# Shaping a helical minibinder against a nucleotidyltransferase domain

A protein surface that mixes hydrophobic side chains with charged ones poses a chemical problem: a binder must cover the former without stranding the latter away from water or a partner. The target here, a nucleotidyltransferase domain-containing protein from the DPANN group, presents such a surface across its helices and strands. The binder has 64 residues and two helices.

Target sequence: MNISAIKKMIIALDKKKKIRFIFLFGSVAEQRNTPLSDVDIAIYYDDSAVERFNFRKKVSGFLPDLLDVQIFQDLPLAVQQEVIKGKVVYCDDREFMISTCIRVVREFSSFEKYYRAYLDPLLREVSA

Starting binder: SIFEIAFDYQIKLHKLLYRYIRGQGLTKEEYKRRARELEKEARRLLRKELNRQEVEFGEEPENN

Predicted starting complex, target first:
């Protein structure tokens, strides 16, 4: 699997230059009871919902079946957080991607569970 | 990783907010200043992480 070749192919299909970033992610060690997982590709495509759907279909048609193509904006927030645990393979605007990742982590509903598990012990340490 | 940097920033920001609302020696102005400093540092670390990941993919032949 040649990641660089796959990235170049996806970017070449983006005639309108609408891709803001691309992540590779997967259900390797992050998912329960998954021995092996396909590699997932998440593309942030800065266009309307219709155009995002069309682009996803086009890219999916050019890639091997074991690669699953997703549009980042159309994923549930919980899935978006799993995506940003993966690897960035393309980014056209660093500040946009940074702002997006910060927003996703802030908005994730399960973040409140991590807040209590992490913050309460750390707050006690600071008070000591 | 990108997630870990963003998550750590949120933890630090919430700890700072908690100090402010509990009246633990932090004025509104000091809270705002420190919050801006936390964001600036988080963005700095995220930019550094993006550079590291891009260099690894663009500089060497595929060997993973």
């Amino acid at each position: 699997m040649n990641i660089s070749a796959i990235k170049k192919m996806i970017i070449a299909l983006d005639k309108k230059k609408k891709i803001r970033f691309i992540f590779l992610f997967g259900s390797v060690a992050e998912q329960r009871n998954t021995p092996l997982s396909d590699v997932d590709i998440a593309i942030y495509y800065d266009d309307s919902a219709v155009e995002r759907f069309n682009f996803r279909k086009k890219v999916s048609g050019f890639l091997p079946d074991l690669l699953d193509v997703q549009i980042f904006q159309d994923l549930p927030l919980a899935v978006q957080q799993e995506v940003i645990k993966g690897k960035v393979v393309y980014c056209d605007d660093r500040e946009f991607m940074i702002s997006t990742c910060i927003r996703v982590v802030r908005e994730f509903s399960s973040f409140e569970k991590y807040y209590r598990a992490y913050l309460d012990p750390l707050l006690r340490e600071v008070s000591a | 990783s990108i997630f870990e940097i963003a998550f750590d920033y949120q933890i630090k920001l919430h700890k700072l907010l908690y100090r402010y609302i509990r009246g633990q020696g932090l004025t509104k102005e000091e809270y705002k200043r420190r919050a801006r400093e936390l964001e600036k540092e988080a963005r700095r670390l995220l930019r550094k992480e993006l550079n590291r990941q891009e260099v690894e993919f663009g500089e060497e032949p595929e060997n993973n």

All structures, and every judgment that binding rises, falls or holds, are computed rather than measured. Each variant is made from the running best and compared with it, and its mutations carry forward only where stated.

## Tyrosine in place of Ile11, aspartate in place of Leu46

Binder Ile11 has no steady target contact, while Leu46 rests against target Ile98 and Ile102. After both mutations, the predicted affinity is lower. The variant cannot be placed reliably on the target. A charge facing two isoleucines is a likely cause, although the mutations are not separated.

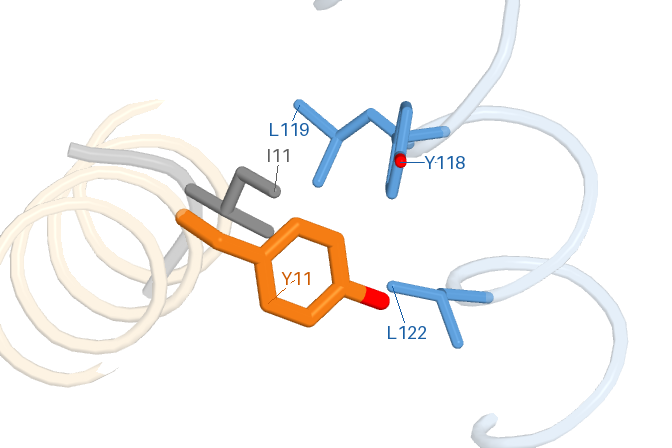
Tyrosine (orange) in place of Ile11 (gray), overlaid on the earlier pose, with target Tyr118, Leu119 and Leu122 (blue). The close-ups each come from a single predicted structure, whose polar contacts are dashed; only those that persist from model to model count as bonds in the text.

## Glutamate in place of Arg43

Binder Arg43 forms a salt bridge with target Glu95, hydrogen-bonds to Ser99 and lies against Ile98 and Ile102. The modelled grip of the glutamate variant loosens. No dependable pose emerges, plausibly because a negative charge now confronts Glu95.

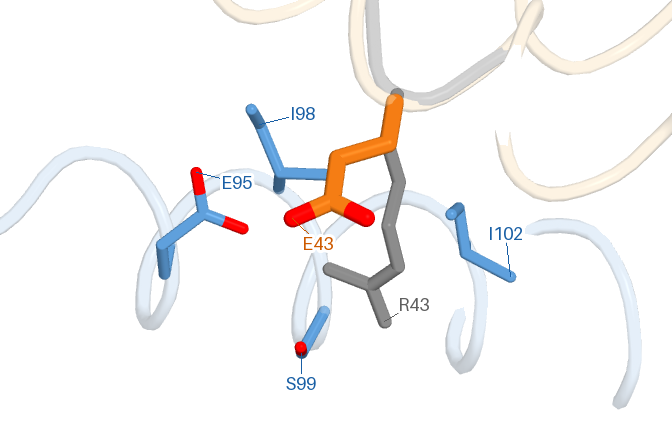
Glutamate in place of Arg43, overlaid on the earlier pose, with target Glu95, Ile98, Ser99 and Ile102.

## Leucine in place of Glu54

Glu54, in the binder's second helix, makes no lasting contact. If we introduce leucine, we see far tighter predicted binding, and this variant becomes the running best.

Leu54 nestles against target Val88, Val89, Tyr90, Cys91 and Arg94, a largely uncharged patch that probably suits leucine better than a carboxylate. The pose also shifts: binder His14 meets target Tyr114, binder Phe57 meets target Ile3, and binder Glu59 pairs with target Lys7.

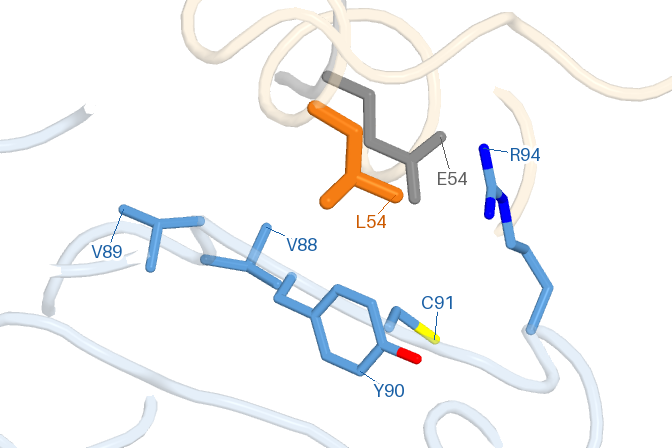
Leucine in place of Glu54, with target Val88, Val89, Tyr90, Cys91 and Arg94.

## Isoleucine in place of Arg22

Arg22, in the binder's first helix, only grazes target Leu122. With isoleucine, predicted binding persists about unchanged relative to the running best. Ile22 finds no steady partner, suggesting a peripheral position.

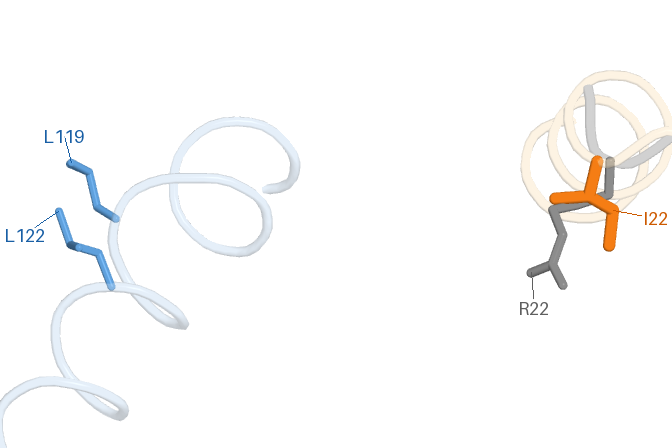
Isoleucine in place of Arg22, with target Leu119 and Leu122.

## Glycine in place of Ala6, proline in place of Arg47

Binder Ala6 touches target Val105, and binder Arg47 forms a salt bridge with target Glu95. The computed verdict on this pair is a severely impaired binder. Its pose is uncertain. Both replacements tend to destabilize helices, and proline cannot form the salt bridge, so either may contribute.

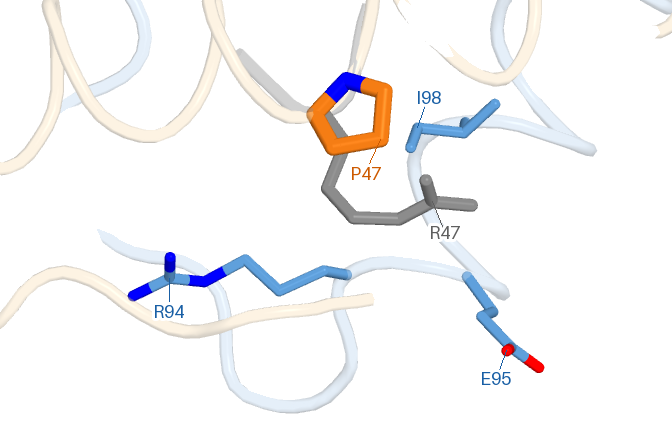
Proline in place of Arg47, with target Arg94, Glu95 and Ile98.

## Lysine in place of both Arg22 and Arg43

Binder Arg22 brushes target Leu122, while Arg43 engages target Glu95, Ile98, Ser99 and Ile102. After both become lysine, the predicted affinity is lower. Lys22 has no stable contact, and Lys43 keeps the salt bridge and packing but loses the hydrogen bond to Ser99. Since position 22 tolerates isoleucine, that loss is the likelier explanation.

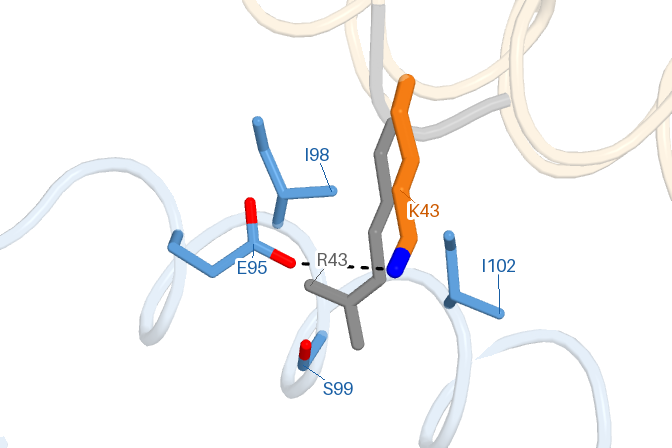
Lysine in place of Arg43, with target Glu95, Ile98, Ser99 and Ile102.

## Methionine in place of Leu46

Binder Leu46 covers target Ile98 and Ile102. The modelled grip of the methionine variant neither tightens nor loosens appreciably. Met46 covers the same pair, though binder Ile2 loses target Phe23. Another hydrophobic side chain of similar size apparently serves as well.

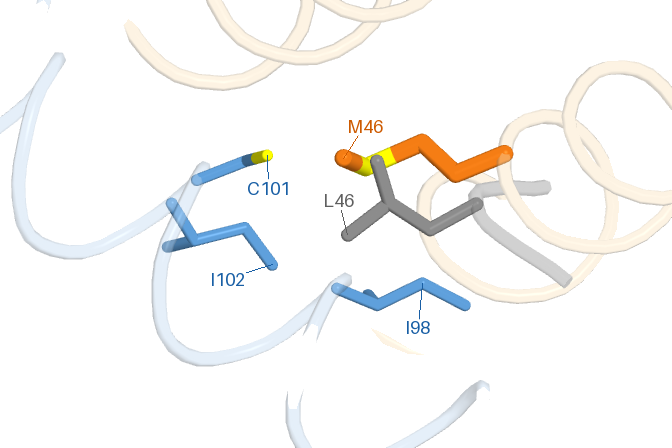
Methionine in place of Leu46, with target Ile98, Cys101 and Ile102.

## Arginine in place of both Phe7 and Leu17

In the binder's first helix, Phe7 leans on target Val105 and Leu17 has no regular partner. If we introduce both arginines, we see tighter predicted binding, and both carry forward.

Arg7 scarcely reaches Val105, Arg17 makes no steady contact, and binder His14 loses target Tyr114. These contacts do not explain the gain, and neither mutation can be credited alone.

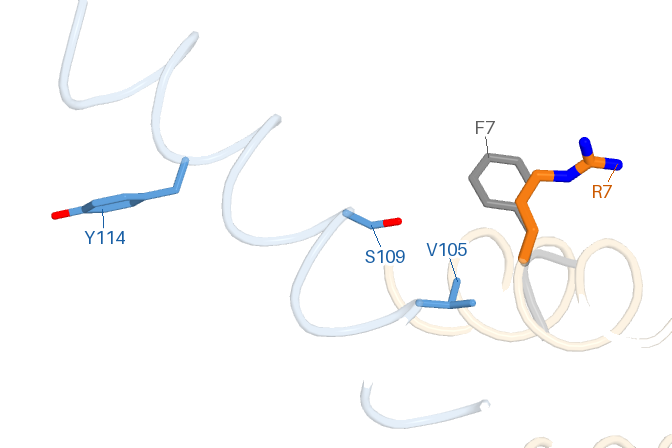
Arginine in place of Phe7, with target Val105, Ser109 and Tyr114.

## Tyrosine in place of Ala6, serine in place of Gln10

Binder Ala6 and Gln10 touch target Val105 and Arg106, respectively. With both mutations, predicted binding deteriorates relative to the running best.

Tyr6 contacts target Ile84, Lys85, Cys101 and Val105 and hydrogen-bonds to the Ile84 backbone, while Ser10 only skims target Val105 and Ser109. The pose shifts. Binder Ile2 trades target Phe23 and Cys101 for Lys85, and binder Phe3 loses target Gln81, although binder Tyr9 and Glu39 gain contacts. The bulky ring may push the helix out of position, but the serine could also be responsible.

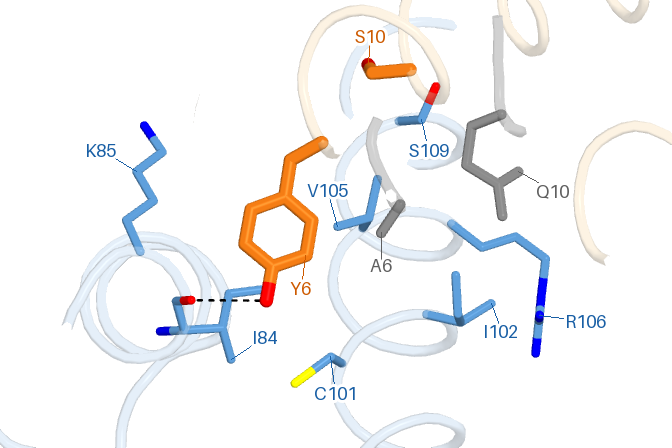
Tyrosine in place of Ala6 and serine in place of Gln10, with target Ile84, Lys85, Cys101, Val105, Arg106 and Ser109.

## Isoleucine in place of Phe57

Binder Phe57 lies against target Ile3, Lys87 and Val89, and its backbone hydrogen-bonds to target Lys7. The computed verdict on isoleucine is a roughly equivalent binder. Ile57 retains only Val89, which binder Leu54 now loses, so the ring's wider reach seems dispensable.

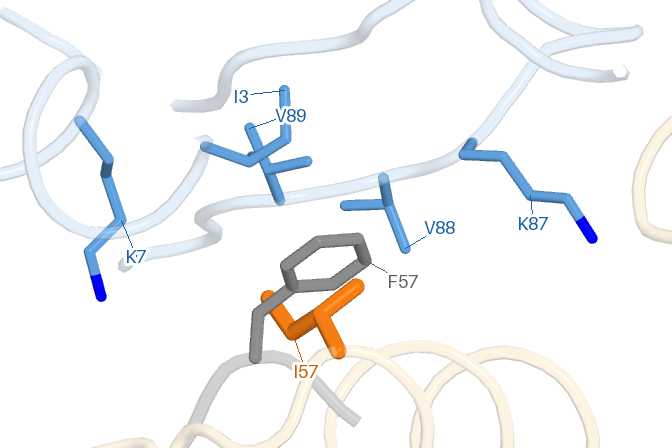
Isoleucine in place of Phe57, with target Ile3, Lys7, Lys87, Val88 and Val89.

## Isoleucine in place of Leu50

Binder Leu50 contacts target Val88, Arg94, Met97 and Ile98. After the change to isoleucine, the predicted affinity is higher, and the mutation is kept.

Ile50 touches just Met97 and Ile98. Binder His14 gains target Lys113, and binder Phe57 settles against target Ser4 and Lys7. Binder Leu54 loses target Cys91, and backbone hydrogen bonds from binder Phe57 and Glu60 disappear. Isoleucine's different branching may seat the helix better, though this mixed exchange gives no clear reason.

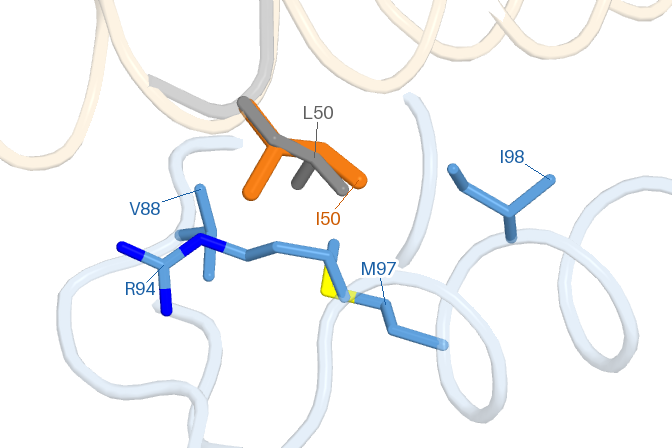
Isoleucine in place of Leu50, with target Val88, Arg94, Met97 and Ile98.

## Methionine in place of Arg43

Binder Arg43 still bonds with target Glu95 and Ser99 while lying across Ile98 and Ile102. The modelled grip of the methionine variant loosens. Met43 keeps only Ile98, suggesting that hydrophobic length cannot replace arginine's charged, hydrogen-bonding tip.

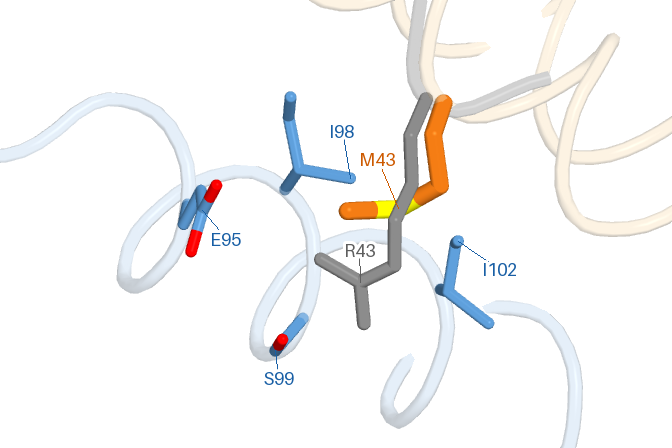
Methionine in place of Arg43, with target Glu95, Ile98, Ser99 and Ile102.

## Tyrosine in place of Phe3

Binder Phe3 sits among target Gln81, Ile84, Lys85 and Val105. If we introduce tyrosine, we see essentially steady predicted binding. Tyr3 keeps these neighbours, while binder His14 no longer rests on target Lys113. The hydroxyl appears to add little.

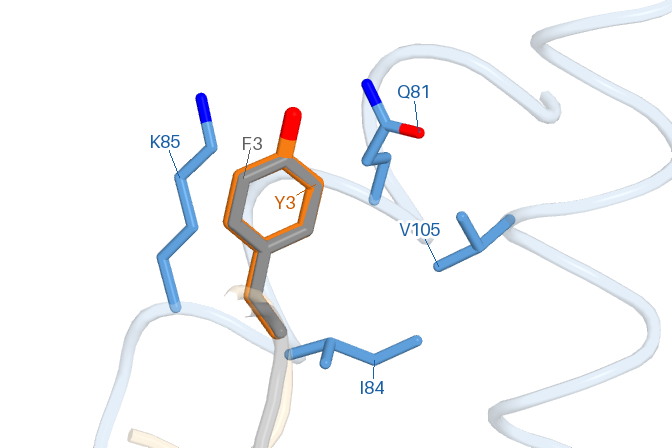
Tyrosine in place of Phe3, with target Gln81, Ile84, Lys85 and Val105.

## Tryptophan in place of Phe3

Binder Phe3, with those same neighbours, now gives way to a larger ring. Relative to the running best, predicted binding is about unchanged. Trp3 holds target Gln81, Ile84 and Lys85 but not Val105, and binder His14 loses a hydrogen bond to target Lys113. The site seems to accept various aromatics without rewarding size.

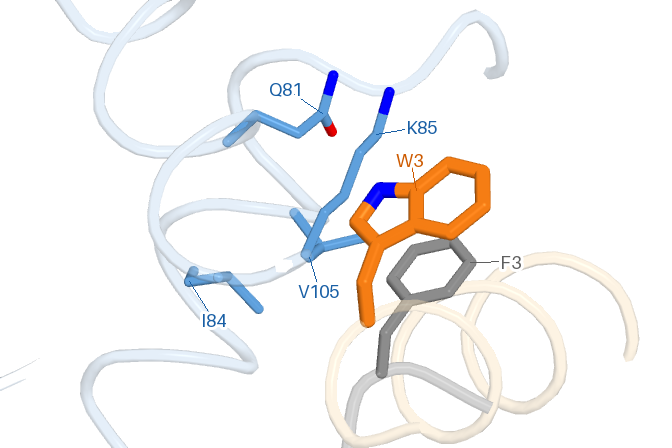
Tryptophan in place of Phe3, with target Gln81, Ile84, Lys85 and Val105.

## Arginine in place of Leu46

Binder Leu46 presses against target Ile98 and Ile102. The computed verdict on arginine is a greatly impaired binder. No reliable pose is found. Together with the aspartate and methionine variants, this suggests that the patch needs a nonpolar partner.

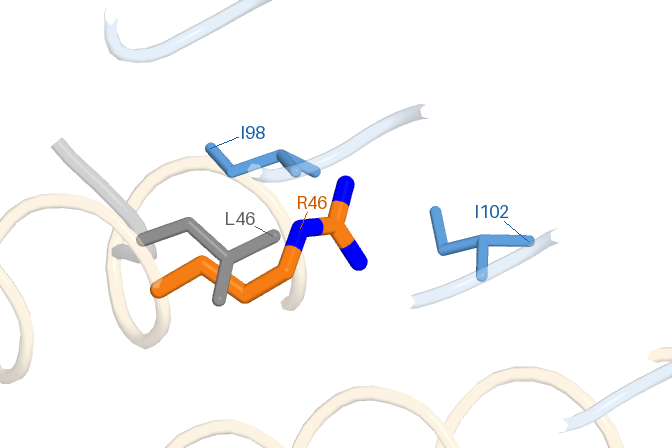
Arginine in place of Leu46, with target Ile98 and Ile102.

## Phenylalanine in place of Tyr9, lysine in place of Glu59

Binder Tyr9 touches target Ile102, and Glu59, in a binder loop, pairs with target Lys7. After both mutations, the predicted affinity is about the same. Phe9 keeps Ile102, Lys59 has no steady partner, and the pose shifts, parting binder His14 from target Lys113. The hydroxyl and the loop's salt bridge both seem dispensable, unless opposing effects cancel.

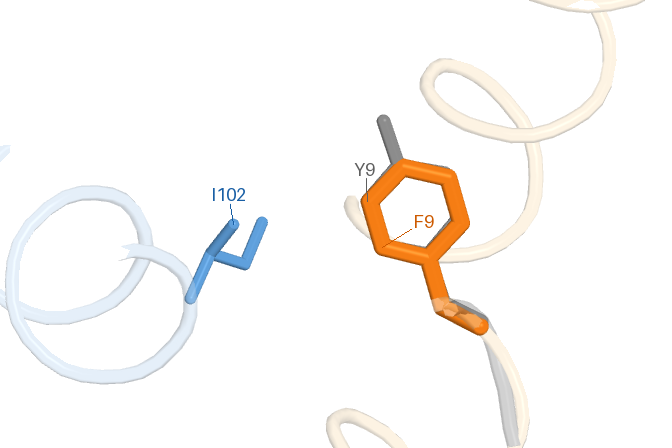
Phenylalanine in place of Tyr9, with target Ile102.

## What this target wants from a binder

The best design carries arginine in place of Phe7 and Leu17, isoleucine in place of Leu50 and leucine in place of Glu54. Its interface is confidently modelled, and its predicted binding is far better than that of the start.

Final binder: SIFEIARDYQIKLHKLRYRYIRGQGLTKEEYKRRARELEKEARRLLRKEINRQLVEFGEEPENN

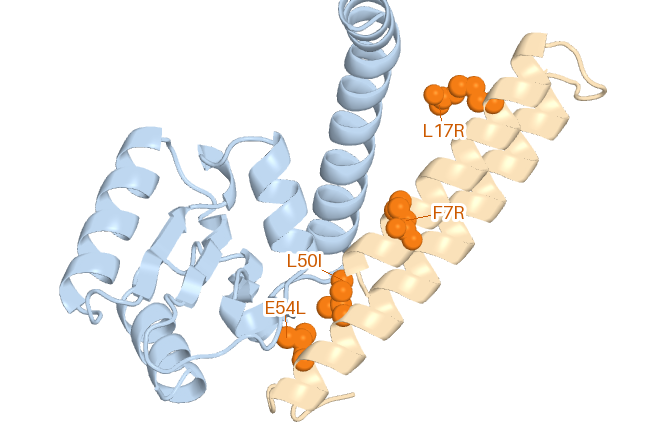
The final complex, with the target pale blue, the binder pale orange and side chains that differ from the start as orange spheres.

The predictions favor a hydrophobic stripe along the binder's second helix: leucine or methionine at 46 against target Ile98 and Ile102, isoleucine at 50 against target Met97 and Ile98, and especially leucine at 54 against target Val88 to Tyr90. Beside it, binder Arg43 and Arg47 pair with target Glu95. Position 43 prefers arginine, which also reaches target Ser99.

On the first helix, the favored models keep binder Ile2 against target Phe23, Ile84, Val88 and Cys101, with aromatic rings at 3 and 9, alanine at 6 and glutamine at 10. Arginines at 7 and 17 are favored as a pair, while positions 22, 57 and 59 tolerate some change.

The predictions disfavor charge at binder position 46, glutamate at 54 and the replacement of Arg43. On the weaker evidence of paired mutations, they also disfavor a bulky residue at 6 and glycine or proline within the contacting helices.